Interviewer: The target is a death-on-curing family toxin from a type II toxin-antitoxin system of Pseudomonadota: MERKLLQSTLARPRQISAYVRAPSIIDMAAAYTAEIVRNHPFIDGNKRTGFMAGVLFLEPNGYRFTASEEDAAQAVLGLAAGTLDEQGYAAFLRANASFL

The starting design is an 81-residue minibinder: LSFLDELDKIIDDKEEAEKLKKAMKEFLEKLPFKDPKEKERQRKKLEEFVKELLKNGGSALSIVALIQPIIKDIELVNAQN

This is the structural model for those sequences.
């Protein structure tokens, strides 16, 4: 118990230090999609819902998602199948989102 | 009537329905856009997201749990600008 509290306390300085180099908007959007697709919190539609969650974060933060539905479906299928990792999905978003 | 009124018909638990409606309103309030067309575009995306989750057996509270972190992250990014 106390060891975990100490480790959590020491993690805060690292998080504050990383604040100067905060995760990119693209990386955060990819994390939203990957969490839903990977964890399968729903019976159906986890791929579509995961994709939608990522875009729902991405676009209010200044990006326009520009990929076709077919390309998006293939990327999410790759993420779900494990042939594309989260970093690879972030690269897909980076290539298919324009900063406004 | 609005999509929010339709939620009252779909979600049996009134307290849960109100929590979801509050989260959706907060999401829309935190959007940084002044352009009404872009706000409407994002409103439609949020509504489709909620519809899809409900269709797939998501509860109102599970949907709130997905939306609230997104709201907080939007707020944090906006505060840094």
């Amino acid at each position: 118990m106390e060891r975990k509290l100490l480790q959590s306390t020491l993690a805060r300085p690292r998080q504050i230090s990383a604040y100067v180099r905060a995760p990119s908007i693209i990386d955060m959007a990819a994390a939203y999609t990957a969490e839903i697709v990977r964890n399968h919190p729903f019976i159906d539609g986890n791929k579509r819902t995961g994709f939608m969650a990522g875009v729902l974060f991405l676009e209010p933060n200044g990006y326009r998602f520009t990929a076709s539905e077919e390309d998006a479906a293939q990327a999410v299928l790759g993420l779900a199948a494990g042939t594309l990792d989260e970093q690879g999905y972030a690269a897909f978003l980076r290539a298919n989102a324009s900063f406004l | 009537l609005s999509f929010l009124d339709e939620l009252d018909k779909i979600i049996d638990d009134k307290e849960e329905a109100e929590k979801l409606k509050k989260a959706m309103k907060e999401f829309l309030e935190k959007l940084p856009f002044k352009d009404p067309k872009e706000k409407e575009r994002q409103r439609k995306k949020l509504e489709e997201f909620v519809k899809e989750l409900l269709k797939n057996g998501g509860s109102a509270l599970s949907i709130v749990a997905l939306i609230q972190p997104i709201i907080k992250d939007i707020e944090l990014v906006n505060a840094q600008n």

How does it sit?

Designer: Its third helix lays F49 against the target's T49, M52, A53 and L56, with salt bridges to target R48, E59 and R64 nearby. Its fourth helix covers target Y32 and F57, and a loop rests on target P60. All structures and outcomes here are computed, not measured.

Interviewer: With that as the template, would K45V plus L46Y be a predicted gain or loss for binding?

Designer: A large loss, with no reliable placement of the binder. Valine cannot keep K45's salt bridge to target E59, and tyrosine may be too bulky where L46 meets target L56.

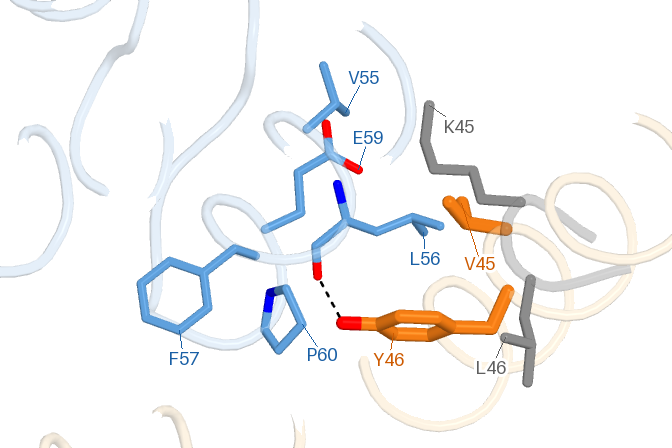
K45V and L46Y near target L56 and E59, with old side chains gray, new ones orange and target residues blue. Here and below, any dashes link polar atoms that lie close in one sampled model; some don't hold up in repeat predictions, and the text doesn't count them.

Interviewer: Is predicted binding diminished with E52V and L66R?

Designer: No, it is enhanced, and this becomes the template. Arginine gives up leucine's contact with target F42 but still touches I36 and pairs with the target's acidic E35. Valine loses the salt bridge to target R48, which the binder's E48 takes over. The new pairing with E35 plausibly helps, though neither edit is isolated.

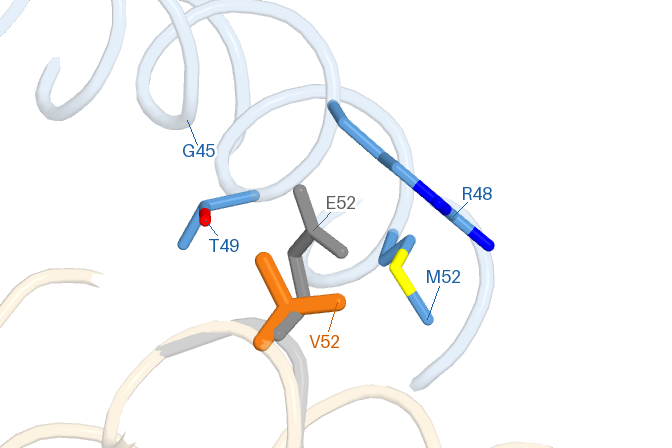
E52V beside target R48, T49 and M52.

Interviewer: Do Q42F, D73E and L76N weaken the modelled interaction?

Designer: Yes, severely; the model cannot settle on a complex. In the template, Q42 hydrogen-bonds to target E59 and D73 to target Y32, while L76 makes no lasting contact. Phenylalanine cannot form that bond, and glutamate may overreach.

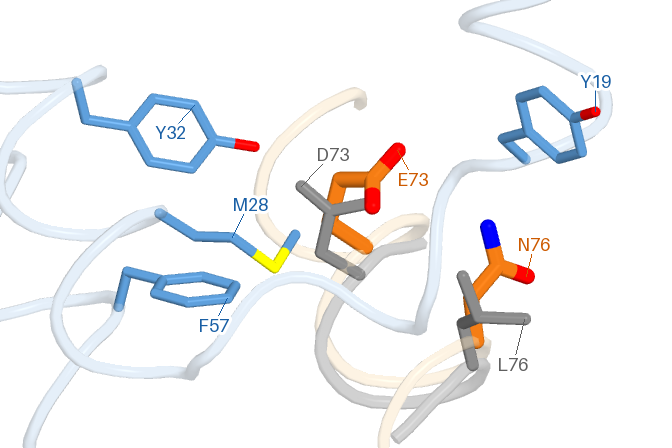
D73E and L76N with target M28, Y32 and F57.

Interviewer: Does the design with F33Y, I70W and Q80M show enhanced predicted affinity?

Designer: No, greatly diminished, and its position is uncertain. F33 normally touches target P60, and Q80 has no regular partner. I70 nestles against target Y32, L56 and F57, where tryptophan may not fit.

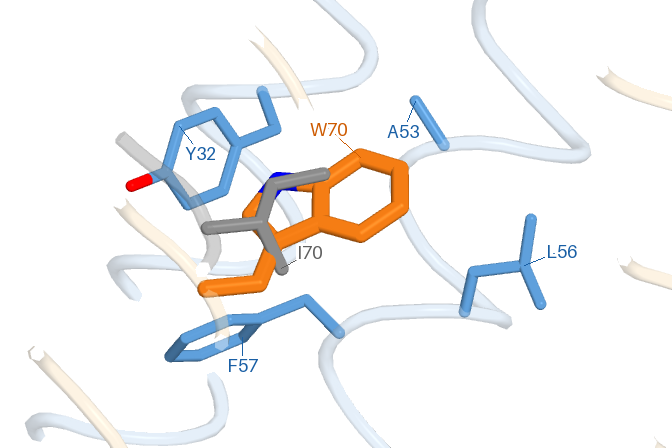
I70W among target Y32, A53, L56 and F57.

Interviewer: Would Q42M with F49Y be a computed gain or loss?

Designer: A gain, so both enter the template. Methionine trades a hydrogen bond to target E59 for contact with target L56, E59 and P60, while tyrosine keeps phenylalanine's neighbours. The flexible, nonpolar methionine may cover this patch better, though the credit cannot be divided.

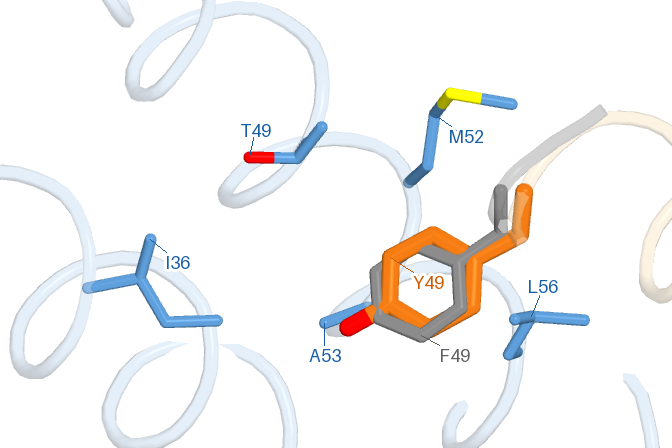
F49Y against target T49, M52, A53 and L56.

Interviewer: Is binding expected to diminish with E38L and V77Q?

Designer: Yes, so the template stays. Leucine only grazes target R64, where glutamate makes a salt bridge, and the binder's K45 loses its bridge to target E59. Glutamine keeps valine's neighbours, target I25, F57 and N61, but brings a polar group to a largely greasy spot.

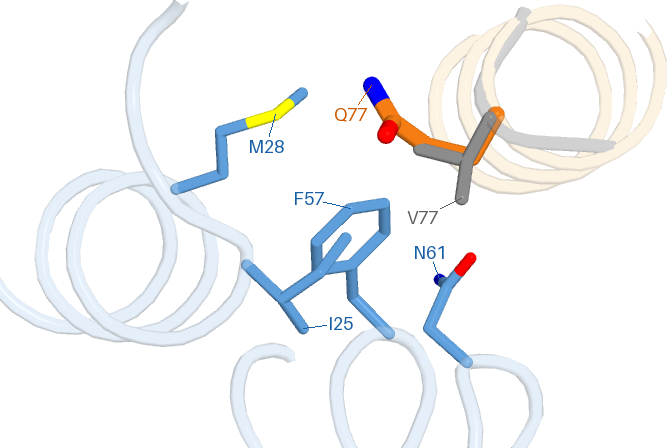
V77Q near target I25, F57 and N61.

Interviewer: Do L31F and D73N weaken the predicted interaction?

Designer: Yes, drastically, leaving no trustworthy arrangement to inspect. Phenylalanine adds bulk where L31 meets target P60, and asparagine removes the charge from D73, the partner of target Y32. Either could matter.

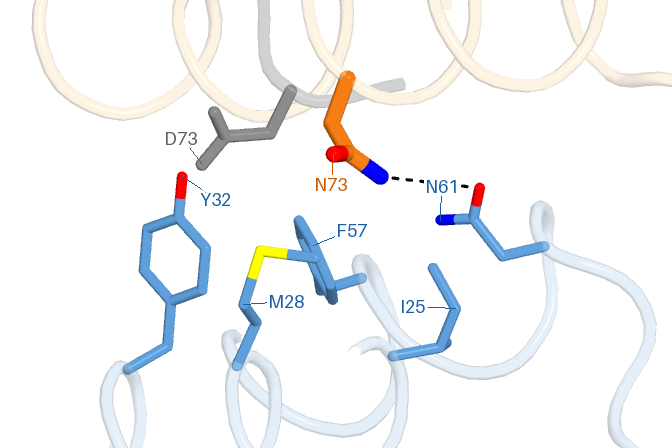
D73N with target M28, Y32 and F57.

Interviewer: Do L28V, F33R and V52E enhance computed affinity over the template?

Designer: Yes, and all are carried forward. Restored E52 reclaims the salt bridge to target R48 from the binder's E48. Position 33 shifts from target P60 to L100, and position 28 stays clear of the target. Since position 52 changes in opposite directions in improved designs, the accompanying edits may matter more.

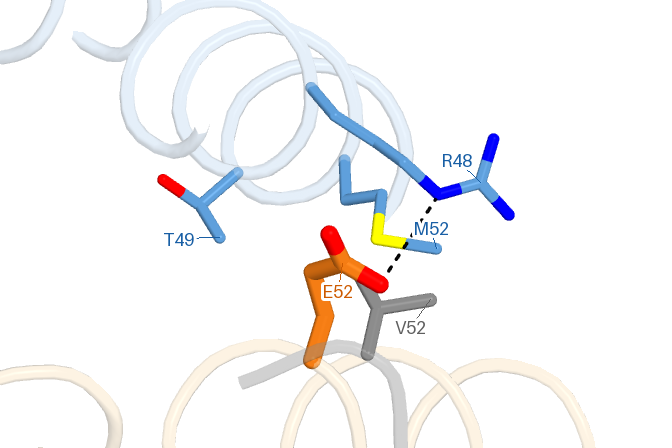
V52E beside target R48, T49 and M52.

Interviewer: Would R33Q, R41H and Q80E be a predicted gain or loss?

Designer: A loss. Glutamine lets go of target L100, and histidine makes a hydrogen bond to target E59 in place of arginine's salt bridge. E80 gains a bridge to target R21, apparently too little compensation.

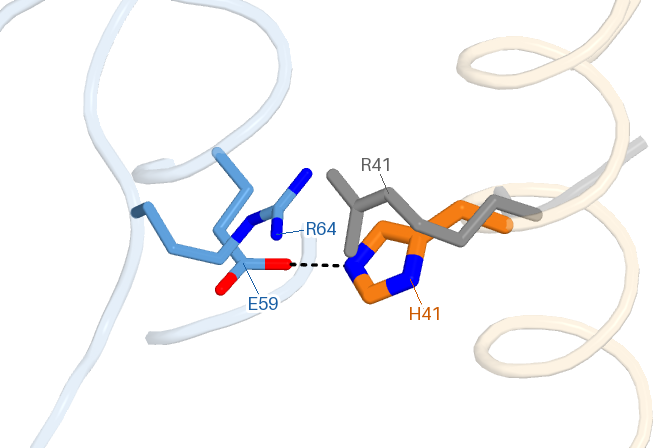
R41H near target E59 and R64.

Interviewer: Is modelled binding diminished with R33I, I70A and I74T?

Designer: Yes, greatly. Alanine keeps target Y32 but loses A53, L56 and F57. Threonine swaps target F57 and P60 for a hydrogen bond to N61, and I33 moves from target L100 to P60. The smaller side chains probably leave the hydrophobic patch poorly covered.

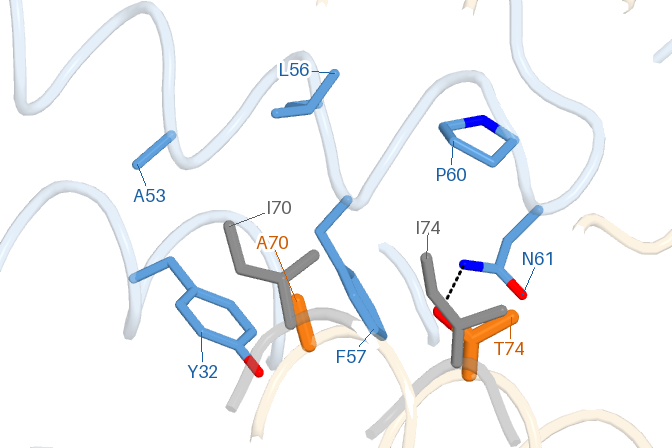
I70A and I74T with target Y32, L56, F57, P60 and N61.

Interviewer: Do R66G and I70L weaken the computed interaction?

Designer: Yes, sharply. Glycine abandons target E35 and I36 and may destabilize the helix. Leucine matches isoleucine in size but branches differently, keeping target Y32 and F57 while missing A53 and L56.

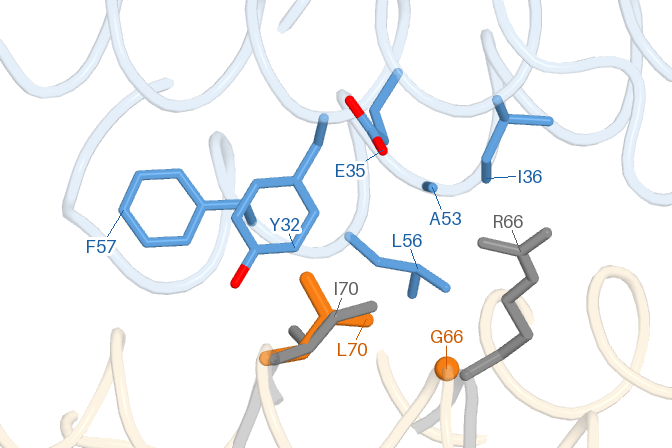
I70L and R66G with target Y32, E35, I36, L56 and F57.

Interviewer: Do F27T, L46R and I70F enhance predicted affinity?

Designer: No, it falls steeply, and the binder finds no dependable position. All the original residues touch target L56. Surrounding that leucine with a small polar group, a charge and a rigid ring probably spoils the fit.

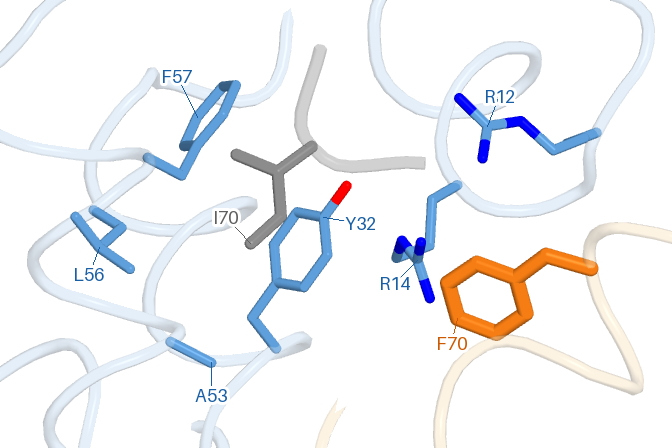
I70F laid onto the template's pose, near target Y32, A53, L56 and F57.

Interviewer: Would R33E, R66I and V77I be a modelled gain or loss?

Designer: A large loss. E33 leaves target L100, and I66 exchanges target E35 and I36 for F42. I77 keeps valine's neighbours, so suspicion falls more on replacing the arginines. The binder's M42 and I70 also slip off target L56.

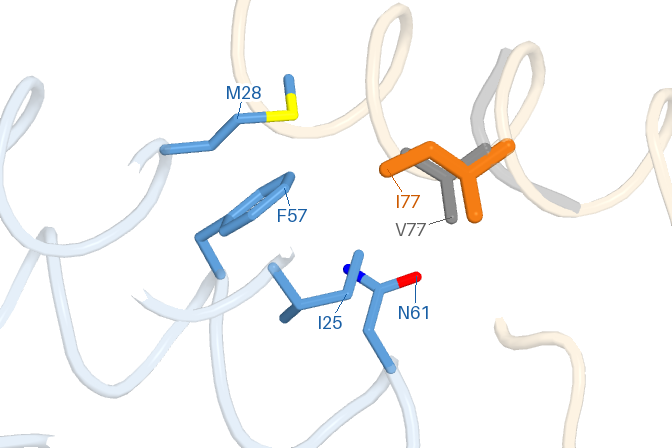
V77I among target I25, M28, F57 and N61.

Interviewer: Is predicted binding diminished with R33F, E48R and R66L?

Designer: Yes. F33 returns from target L100 to P60, and L66 touches target T49, leaving E35 and I36. Position 48 goes from brushing target M52 to no stable contact. The binder's Y49 also loses target T49 and A53, suggesting a shifted fit.

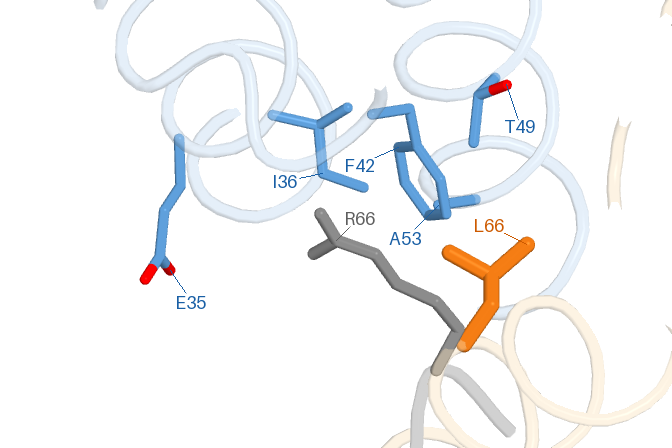
R66L with target E35, I36 and T49.

Interviewer: Are D73N and L76S expected to weaken the interaction?

Designer: Yes, substantially. Asparagine leaves target Y32 and M28 and hydrogen-bonds to the backbone of target F57. The binder's I70 loses its backbone bond to Y32 too. Position 76 engages the target in neither form, which points toward D73N, although serine could weaken the helix.

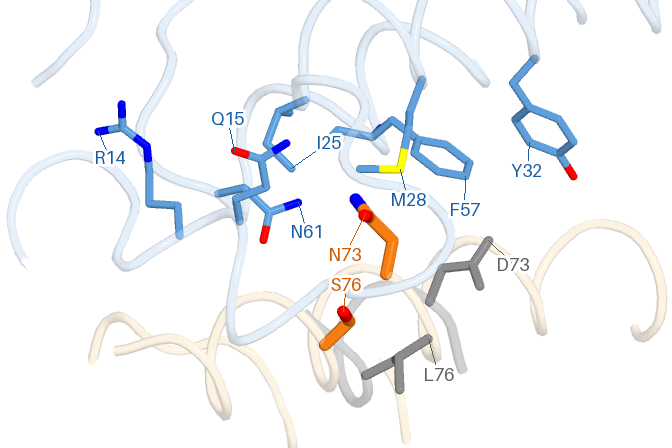
D73N and L76S near target M28, Y32 and F57.

Interviewer: Do F27Q, R66L and I70F enhance computed affinity?

Designer: No, it is far lower, with no credible docking. The edits replace F27's nonpolar contact with target L56, R66's bridge to target E35 and I70's fit against target Y32 and F57. Their separate costs are unknown.

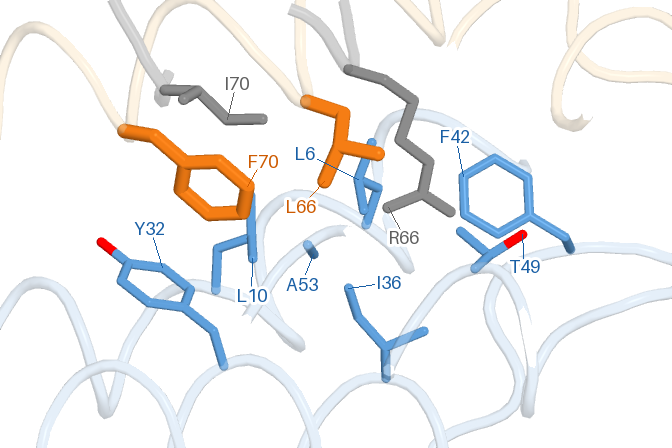
I70F and R66L with target Y32, I36, T49 and A53.

Interviewer: Which design is best overall?

Designer: The template carrying L28V, F33R, Q42M, F49Y and L66R, with E52 restored. Its modelled interface is confident, and it is predicted to bind far better than the start: LSFLDELDKIIDDKEEAEKLKKAMKEFVEKLPRKDPKEKERMRKKLEEYVKELLKNGGSALSIVARIQPIIKDIELVNAQN

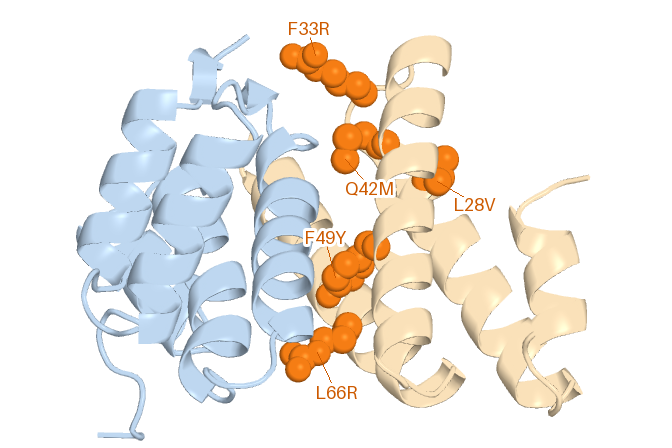
The final complex, target pale blue and binder pale orange, with side chains that differ from the start as orange spheres.

Interviewer: What does this target want from a binder?

Designer: The predictions favor a close-fitting, mostly nonpolar centre: binder F27, M42, L46, Y49, I70 and I74 over the target's L56, F57 and P60. Target Y32 takes hydrogen bonds from the binder's D73 and the backbone of P69 and I70. Around that centre, they favor complementary charges: binder R66 for target E35, R41 and K45 for E59, E38 for R64, and less decisively E52 for R48. Arginine also seems to suit binder position 33, beside target L100.

They disfavor replacing I70, even with leucine, altering D73, removing R66, or putting short polar or charged side chains in place of the nonpolar ones around target L56. Because the edits come in groups, each preference remains an inference.